User: An isoleucine on a target strand sits at the heart of this site. The target is a bacterial CMP/dCMP-type deaminase domain-containing protein, and the binder is a nanobody.

Target: MRSSWKELLKVAYEESTNSPDPSTQNAALLIDDGSIILAAINEFPVGVLYTEERWERPLKYQFVEHAERNLIYKAAKQGIATDGLTMVSPWAPCTNCARAIIQAGIKCLVRHKDAEKRSPEFWAEEIRVANQQLKEAGVEVLDYHGKIGGPEVRHSGQIWSP

Starting binder: QVQLVESGGGLVQAGGSLRLSCAASRRTINDYNVAWFRQAPGKEREFVAKILKTDGFTTYGDSVKGRFTISRDNAEYLVYLQMDSLKPEDTAVYYCAAAKGIFSTRNEGELDYWGQGTQVTVSS

Computed backbone of the complex, before any changes:
Amino acid sequence: MRSSWKELLKVAYEESTNSPDPSTQNAALLIDDGSIILAAINEFPVGVLYTEERWERPLKYQFVEHAERNLIYKAAKQGIATDGLTMVSPWAPCTNCARAIIQAGIKCLVRHKDAEKRSPEFWAEEIRVANQQLKEAGVEVLDYHGKIGGPEVRHSGQIWSP
Amino acid sequence: QVQLVESGGGLVQAGGSLRLSCAASRRTINDYNVAWFRQAPGKEREFVAKILKTDGFTTYGDSVKGRFTISRDNAEYLVYLQMDSLKPEDTAVYYCAAAKGIFSTRNEGELDYWGQGTQVTVSS
Repeated sequence: MRSSWKELLKVAYEESTNSPDPSTQNAALLIDDGSIILAAINEFPVGVLYTEERWERPLKYQFVEHAERNLIYKAAKQGIATDGLTMVSPWAPCTNCARAIIQAGIKCLVRHKDAEKRSPEFWAEEIRVANQQLKEAGVEVLDYHGKIGGPEVRHSGQIWSP
Repeated sequence: QVQLVESGGGLVQAGGSLRLSCAASRRTINDYNVAWFRQAPGKEREFVAKILKTDGFTTYGDSVKGRFTISRDNAEYLVYLQMDSLKPEDTAVYYCAAAKGIFSTRNEGELDYWGQGTQVTVSS
């Protein structure tokens, strides 16, 4: 029996609470035939020293690995093929993550539209470009609308109940 | 610093049932994603089932689907493995394991804590 997209997004939000990012917590799940086989969060790469300074803008953008890319590289490290699988990740990907999703052969990306609505305006152009890349590459994007009922998470420095 | 303890193992006739329990020290099991693994003599350890700390998501190994059920009782701070329609090939030491984050069923190295195991023996 397959879990619903709402249930999987709830799991993704729960996993995202493990992210140390003081601004936005995110996670990505790798799904194979309804099973969650791998997860990742946004965090520094393994072994890279955590400091408060490195989590401040703009320096954090050079240190943090996004949940989507982190998932793909974790799959590579573990010898898990990603081609043809589904990714569940609440937030709209940036252009770097969109390219990684495409090149990893992810067939379907499940997102939470309510999360995208909360993205700062200055991300709008990058999100539009990322969405164009996904569309052109034939990645199926499924946007879930509505309240999830998961735990409180940080988004843009604020606590939110998705 | 978390200790996991399995209980409920024993000897059972083929076709019978057993329920295993897993508890974590200081009643902390609700904070973890939990899995059961098993190892028969001379064989590699095999994934049996996992249950996430969030509601409603379970995963089963192919050899136990339809016969085993993993569940959690957050009020009692226990995770159960209900084993029905037992076969002699289910004979193994069963281990409870846990991690804070979601882990791959294909990589035991992602599990942070392991119990000492409980023996299940299914006679023909």

How do they meet?

Expert: That isoleucine, I36, touches binder F57 in CDR2 and I102 in CDR3. CDR2 also lies against the target helix carrying K10, V11 and E14, while CDR3 reaches target K74, Q78 and I80. All structures and outcomes here are model predictions, not experimental results. Numbering is sequential along each chain, without an antibody scheme. Every replacement is in the binder, and each mutant is compared with the parent, the best design so far.

User: Is D55L with T59S predicted to improve on the start?

Expert: Yes, greatly, and it becomes the parent. In CDR2, L55 trades a salt bridge with target K10 for packing against E7 and K10, while position 59 still only grazes target S35. Leucine may suit the carbon stems of those charged residues, though the two replacements are not separated.

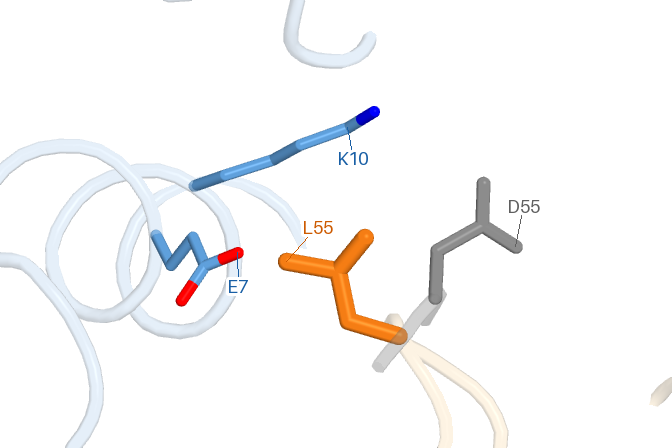
D55L beside target E7 and K10, with the old side chain gray, the new one orange and target residues blue. Throughout, dashed lines are the polar contacts of just the one model drawn; a bond that most other predictions lack is treated as absent in the text.

User: Should F57W with S59R make the binder stick better?

Expert: No, predicted binding is much worse. W57 loses phenylalanine's contacts with target E7 and V11, R59 only brushes the strand, and binder K50 loses its hydrogen bond to the target's I36 backbone. The added bulk may displace CDR2.

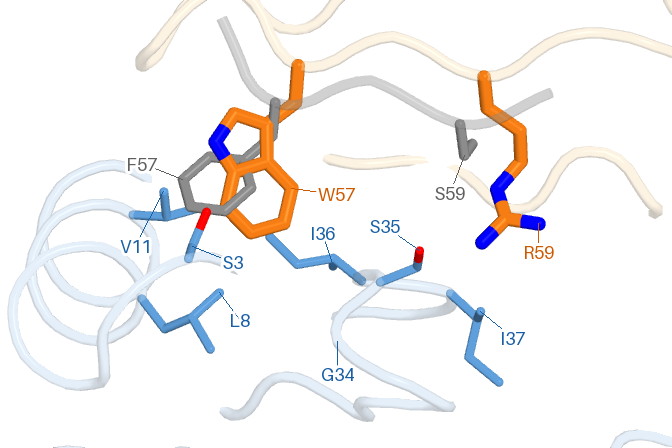
F57W and S59R near target L8, V11, I36 and I37.

User: T54V with N107Q would impair recognition. True?

Expert: True, by the prediction. V54 keeps target V11 and E14 but loses K10. In CDR3, Q107 settles against target Q78 and R106 gains a hydrogen bond to that residue's backbone, apparently without compensating.

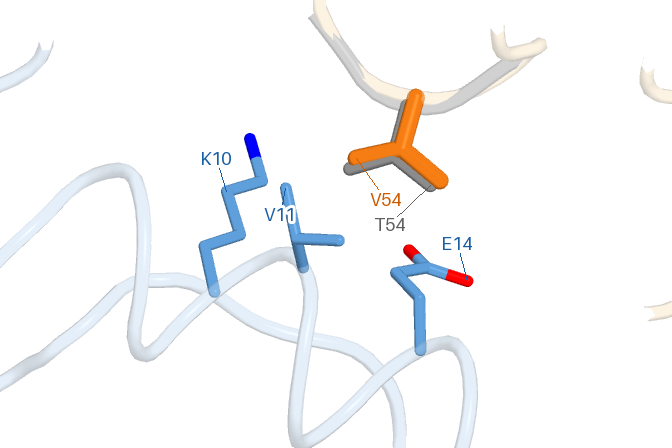
T54V beside target K10, V11 and E14.

User: Is I102N expected to beat the parent?

Expert: No, it is a large step backward. I102 packs against target E15, I36 and A39, and its backbone hydrogen-bonds to E15. With asparagine the model cannot place the binder reliably, suggesting that this patch needs a nonpolar side chain.

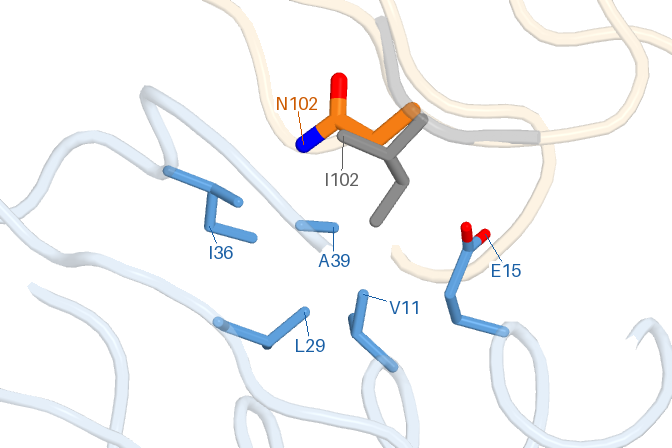
I102N laid onto the parent's pose, near target E15, I36 and A39.

User: Does L55K with K100N help binding?

Expert: No, it is predicted to hurt. Leucine's packing against target E7 and K10 disappears, perhaps because lysine avoids the like-charged K10. Position 100 in CDR3 skims target N18 either way.

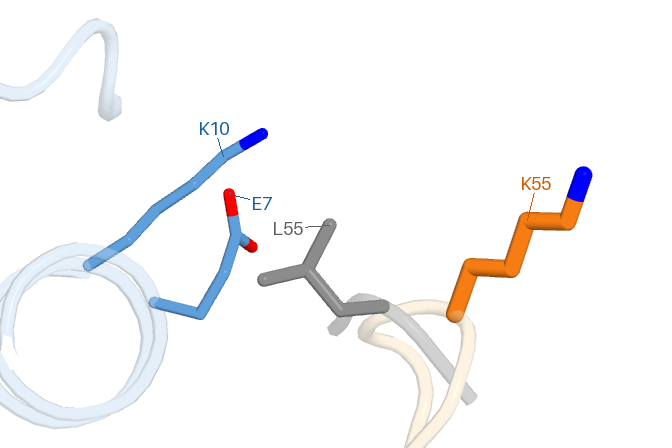
L55K near target E7 and K10.

User: Would L55F impair recognition?

Expert: Yes, in the model. F55 still touches target E7 and K10, but its neighbours adjust: T54 leaves K10 and gains a hydrogen bond to target E14, which K53 stops touching. The ring may fit less neatly than leucine.

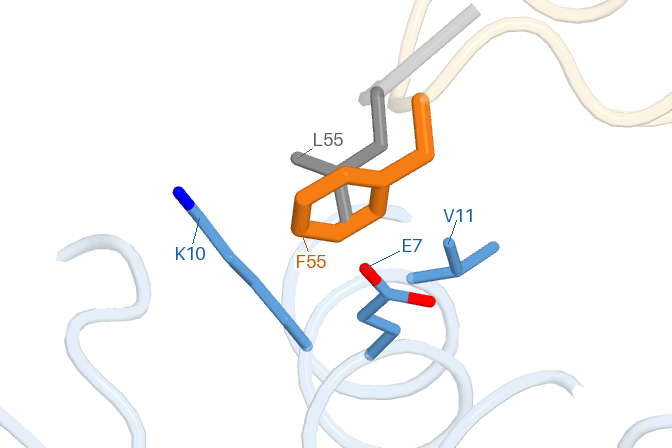
L55F beside target E7, K10 and V11.

User: Is G101H with N107T an improvement?

Expert: No, the prediction is roughly equal. In CDR3, H101 only grazes target E15 and N18, as glycine does, and T107 stays marginal at target Q78. The parent stays.

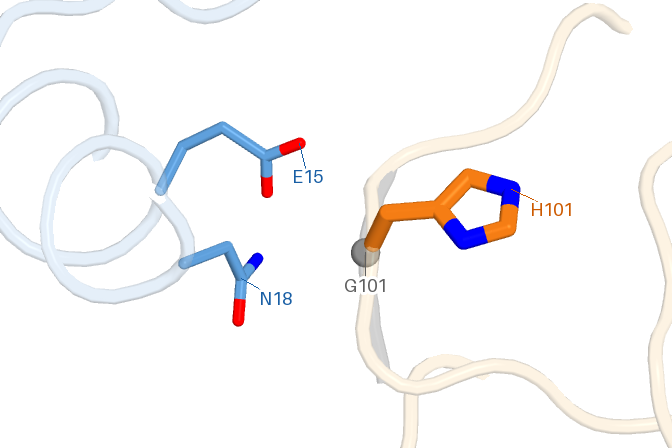
G101H near target E15 and N18.

User: Does S59G with S104E strengthen binding?

Expert: No, expected binding falls sharply. G59 loses a faint contact. In CDR3, E104 swaps serine's hydrogen bond to target Q78 for packing against L38 and Q78, and R106 lets go of target G79 and I80. The longer, charged side chain may disturb the loop.

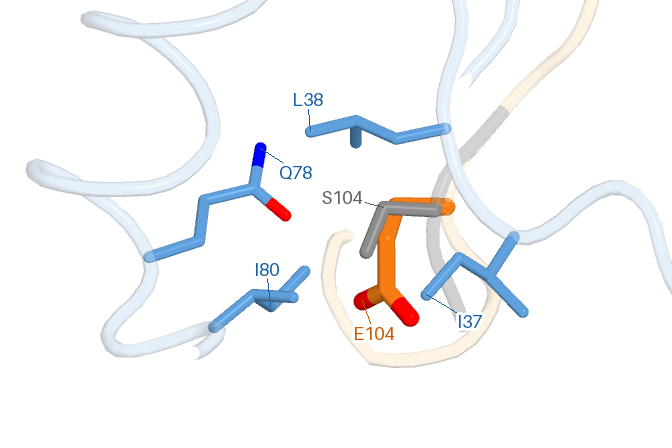
S104E among target I37, L38, Q78 and I80.

User: F57Y with G101A would harm recognition. True?

Expert: True, it is predicted to suffer. Y57 hydrogen-bonds to the backbone of target G34 and I36 but leaves S3, E7, L8 and V11, while binder I102 loses I36. A101 remains peripheral. The new bonds seem a poor trade for that packing.

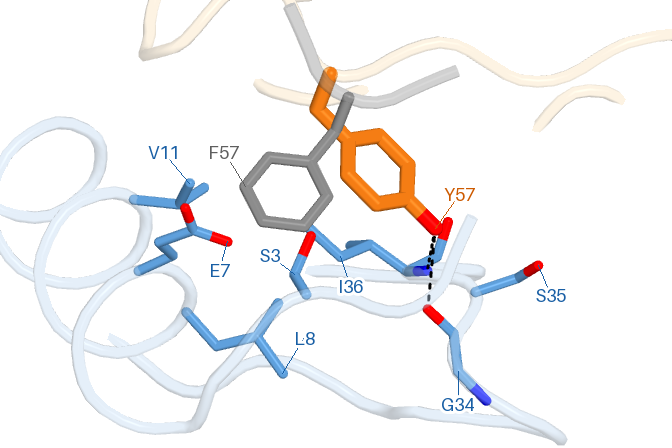
F57Y near target L8, V11, G34 and I36.

User: Does T54I with R106K improve on the parent?

Expert: No, it is a predicted step backward. Like valine, I54 loses target K10. K106 keeps target I80 but lacks arginine's hydrogen bond to the G79 backbone. Either loss could matter.

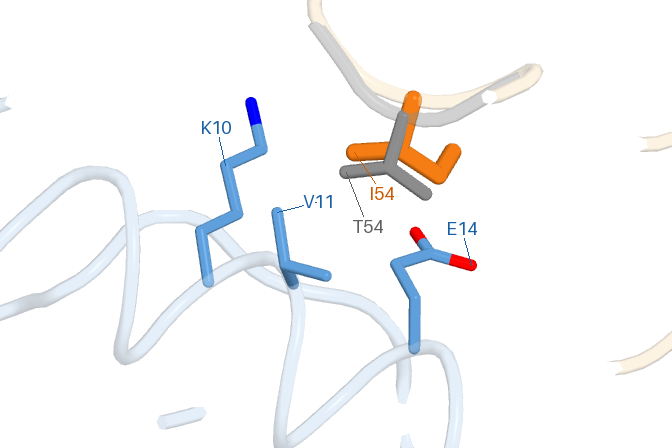
T54I beside target K10, V11 and E14.

User: Does L52I tighten binding?

Expert: No, predicted binding stays about level, and the parent is kept. This CDR2 leucine only brushes target V11 and I36, and isoleucine still brushes V11, so little seems to be at stake.

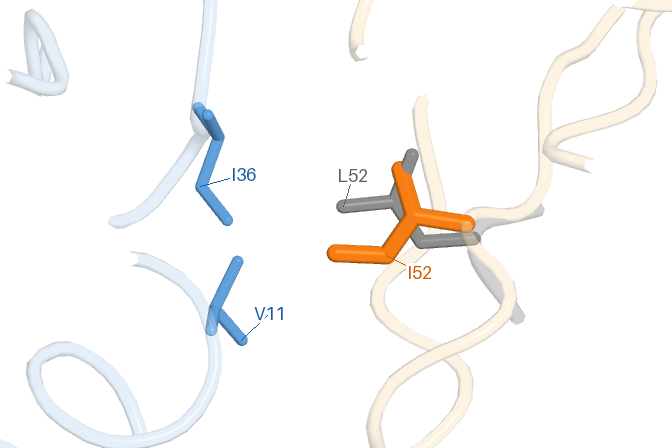
L52I near target V11 and I36.

User: Would F103K impair recognition?

Expert: Yes, severely, in the prediction. F103 hardly touches target I37, so direct contact explains little. However, binder E110 loses its salt bridge with target K74, hinting that the ring supports CDR3's shape.

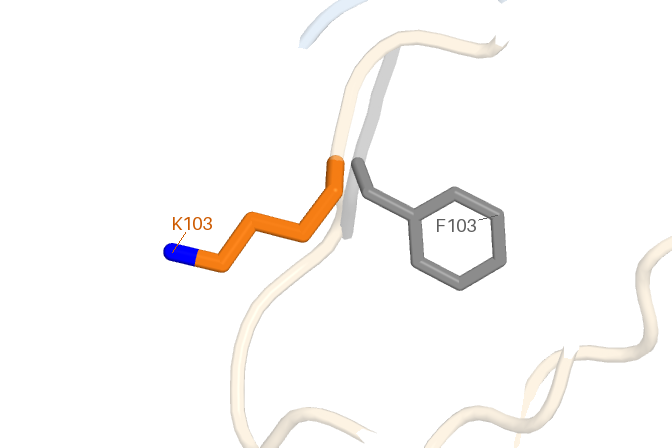
F103K, with no target residue close enough to be drawn.

User: Is T105D with N107S predicted to improve on the parent?

Expert: Yes, and both are carried forward. Position 105 has no stable target contact before or after. S107 now rests against target Q78, and binder E110 gains a hydrogen bond to it. That bond also appears with G101H and N107T, so it is unlikely to be the whole explanation.

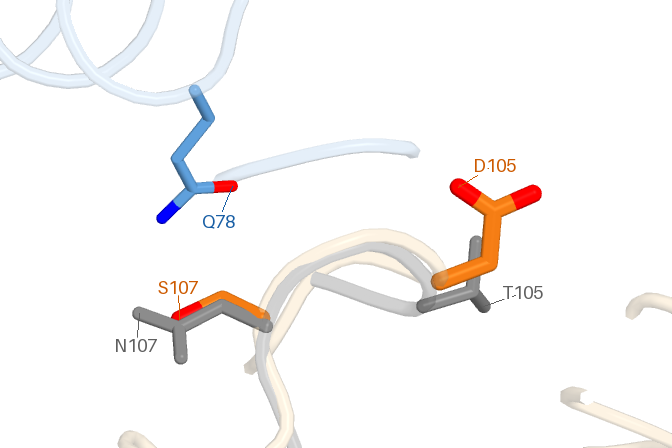
N107S and T105D, with target Q78.

User: Does F57Q with R106D make it stick better?

Expert: No, modelled binding is far worse. Q57 holds the target strand at S35 and I36 but leaves S3, L8 and V11. D106 loses target G79 and I80. The binder shifts, and K50's bond to the target backbone breaks. Both loops lose contacts, so either replacement may be responsible.

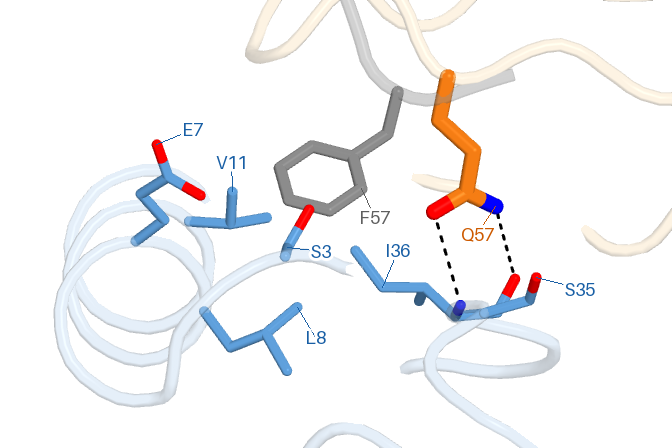
F57Q near target L8, V11, S35 and I36.

User: L52K with S104N would impair recognition. True?

Expert: True, the predicted damage is large. No reliable pose emerges, so the new contacts are unknown. Lysine brings charge near the nonpolar target V11 and I36, and asparagine may be too large where serine bonds to target Q78.

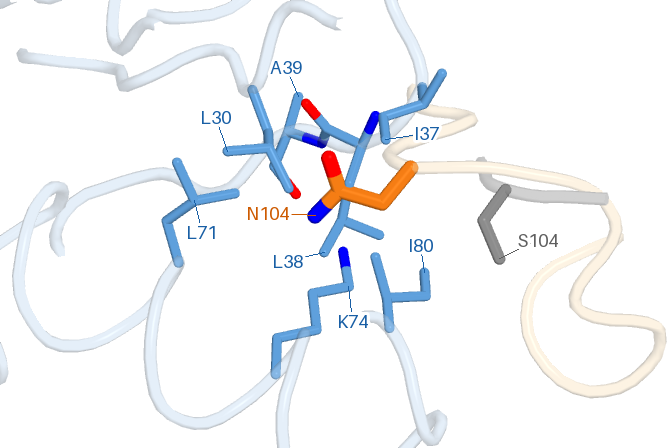
S104N laid onto the parent's pose, near target L38, K74 and I80.

User: Is L55K with I102L an improvement?

Expert: No, it is predicted to be far worse. K55 again makes no lasting contact. L102 keeps target E15 and A39 but exchanges I36 for V11. Isoleucine's shape may matter, though this mutant cannot isolate it.

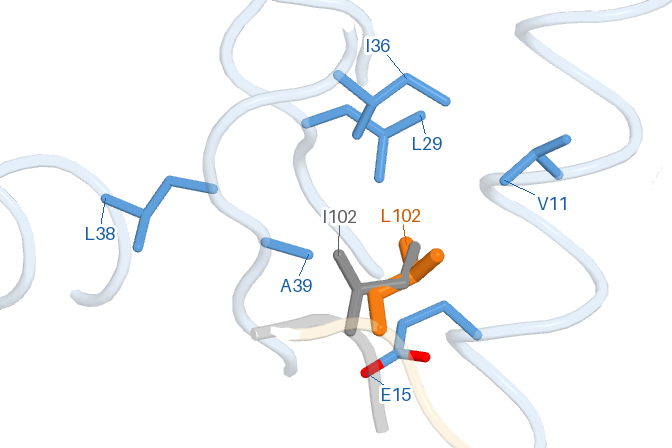
I102L among target V11, E15, I36 and A39.

User: Does G101R improve binding?

Expert: Yes, it is predicted to, and this becomes the parent. Where glycine only skims the surface, arginine packs against target N18 and I41 and forms a salt bridge with E43. That reach, which histidine and alanine lack, seems to outweigh the like charge of nearby target K74.

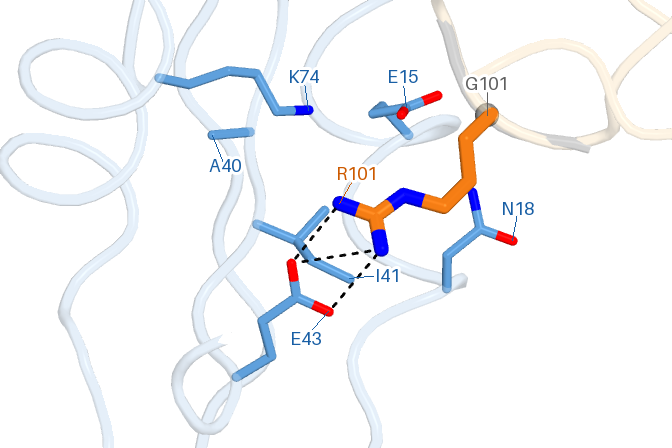
G101R with target N18, I41, E43 and K74.

User: Would L55I impair recognition?

Expert: Yes, by the prediction. I55 touches target V11 in place of K10, binder F57 loses target E7 and L8, and binder L52 loses I36. Branching nearer the backbone may unsettle these neighbours.

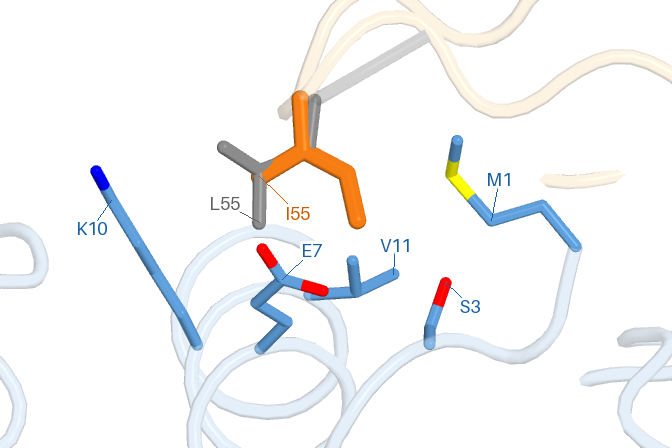
L55I near target E7, K10 and V11.

User: Which design comes out best?

Expert: The one carrying D55L, T59S, G101R, T105D and N107S. It is predicted to be far better than the start, with a confidently modelled interface.

Final binder: QVQLVESGGGLVQAGGSLRLSCAASRRTINDYNVAWFRQAPGKEREFVAKILKTLGFTSYGDSVKGRFTISRDNAEYLVYLQMDSLKPEDTAVYYCAAAKRIFSDRSEGELDYWGQGTQVTVSS

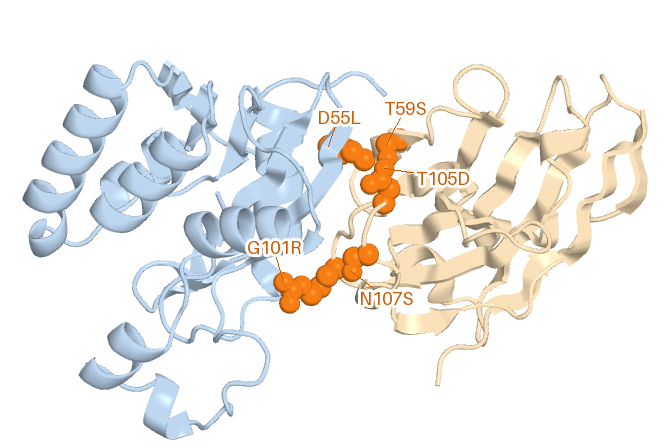
The final complex, with the target pale blue, the binder pale orange and side chains that differ from the start as orange spheres.

User: What does this target want from a binder?

Expert: The predictions favor nonpolar side chains of a particular shape at the centre: F57 across target L8, V11 and I36, I102 against I36 and A39, and L55 along E7 and K10. Around them, they favor polar contacts: K50 to the target's I36 backbone, a long, positive R101 reaching target E43, small serines at 104 and 107 beside target Q78, R106 to the target's G79 backbone, and E110 to target K74 and Q78. They also favor keeping T54 and F103.

They disfavor asparagine at 102, lysine at 103, and phenylalanine or isoleucine at 55. On the evidence of paired replacements only, they also argue against lysine at 52 or 55, larger or more polar side chains at 57, and anything bigger than serine at 104.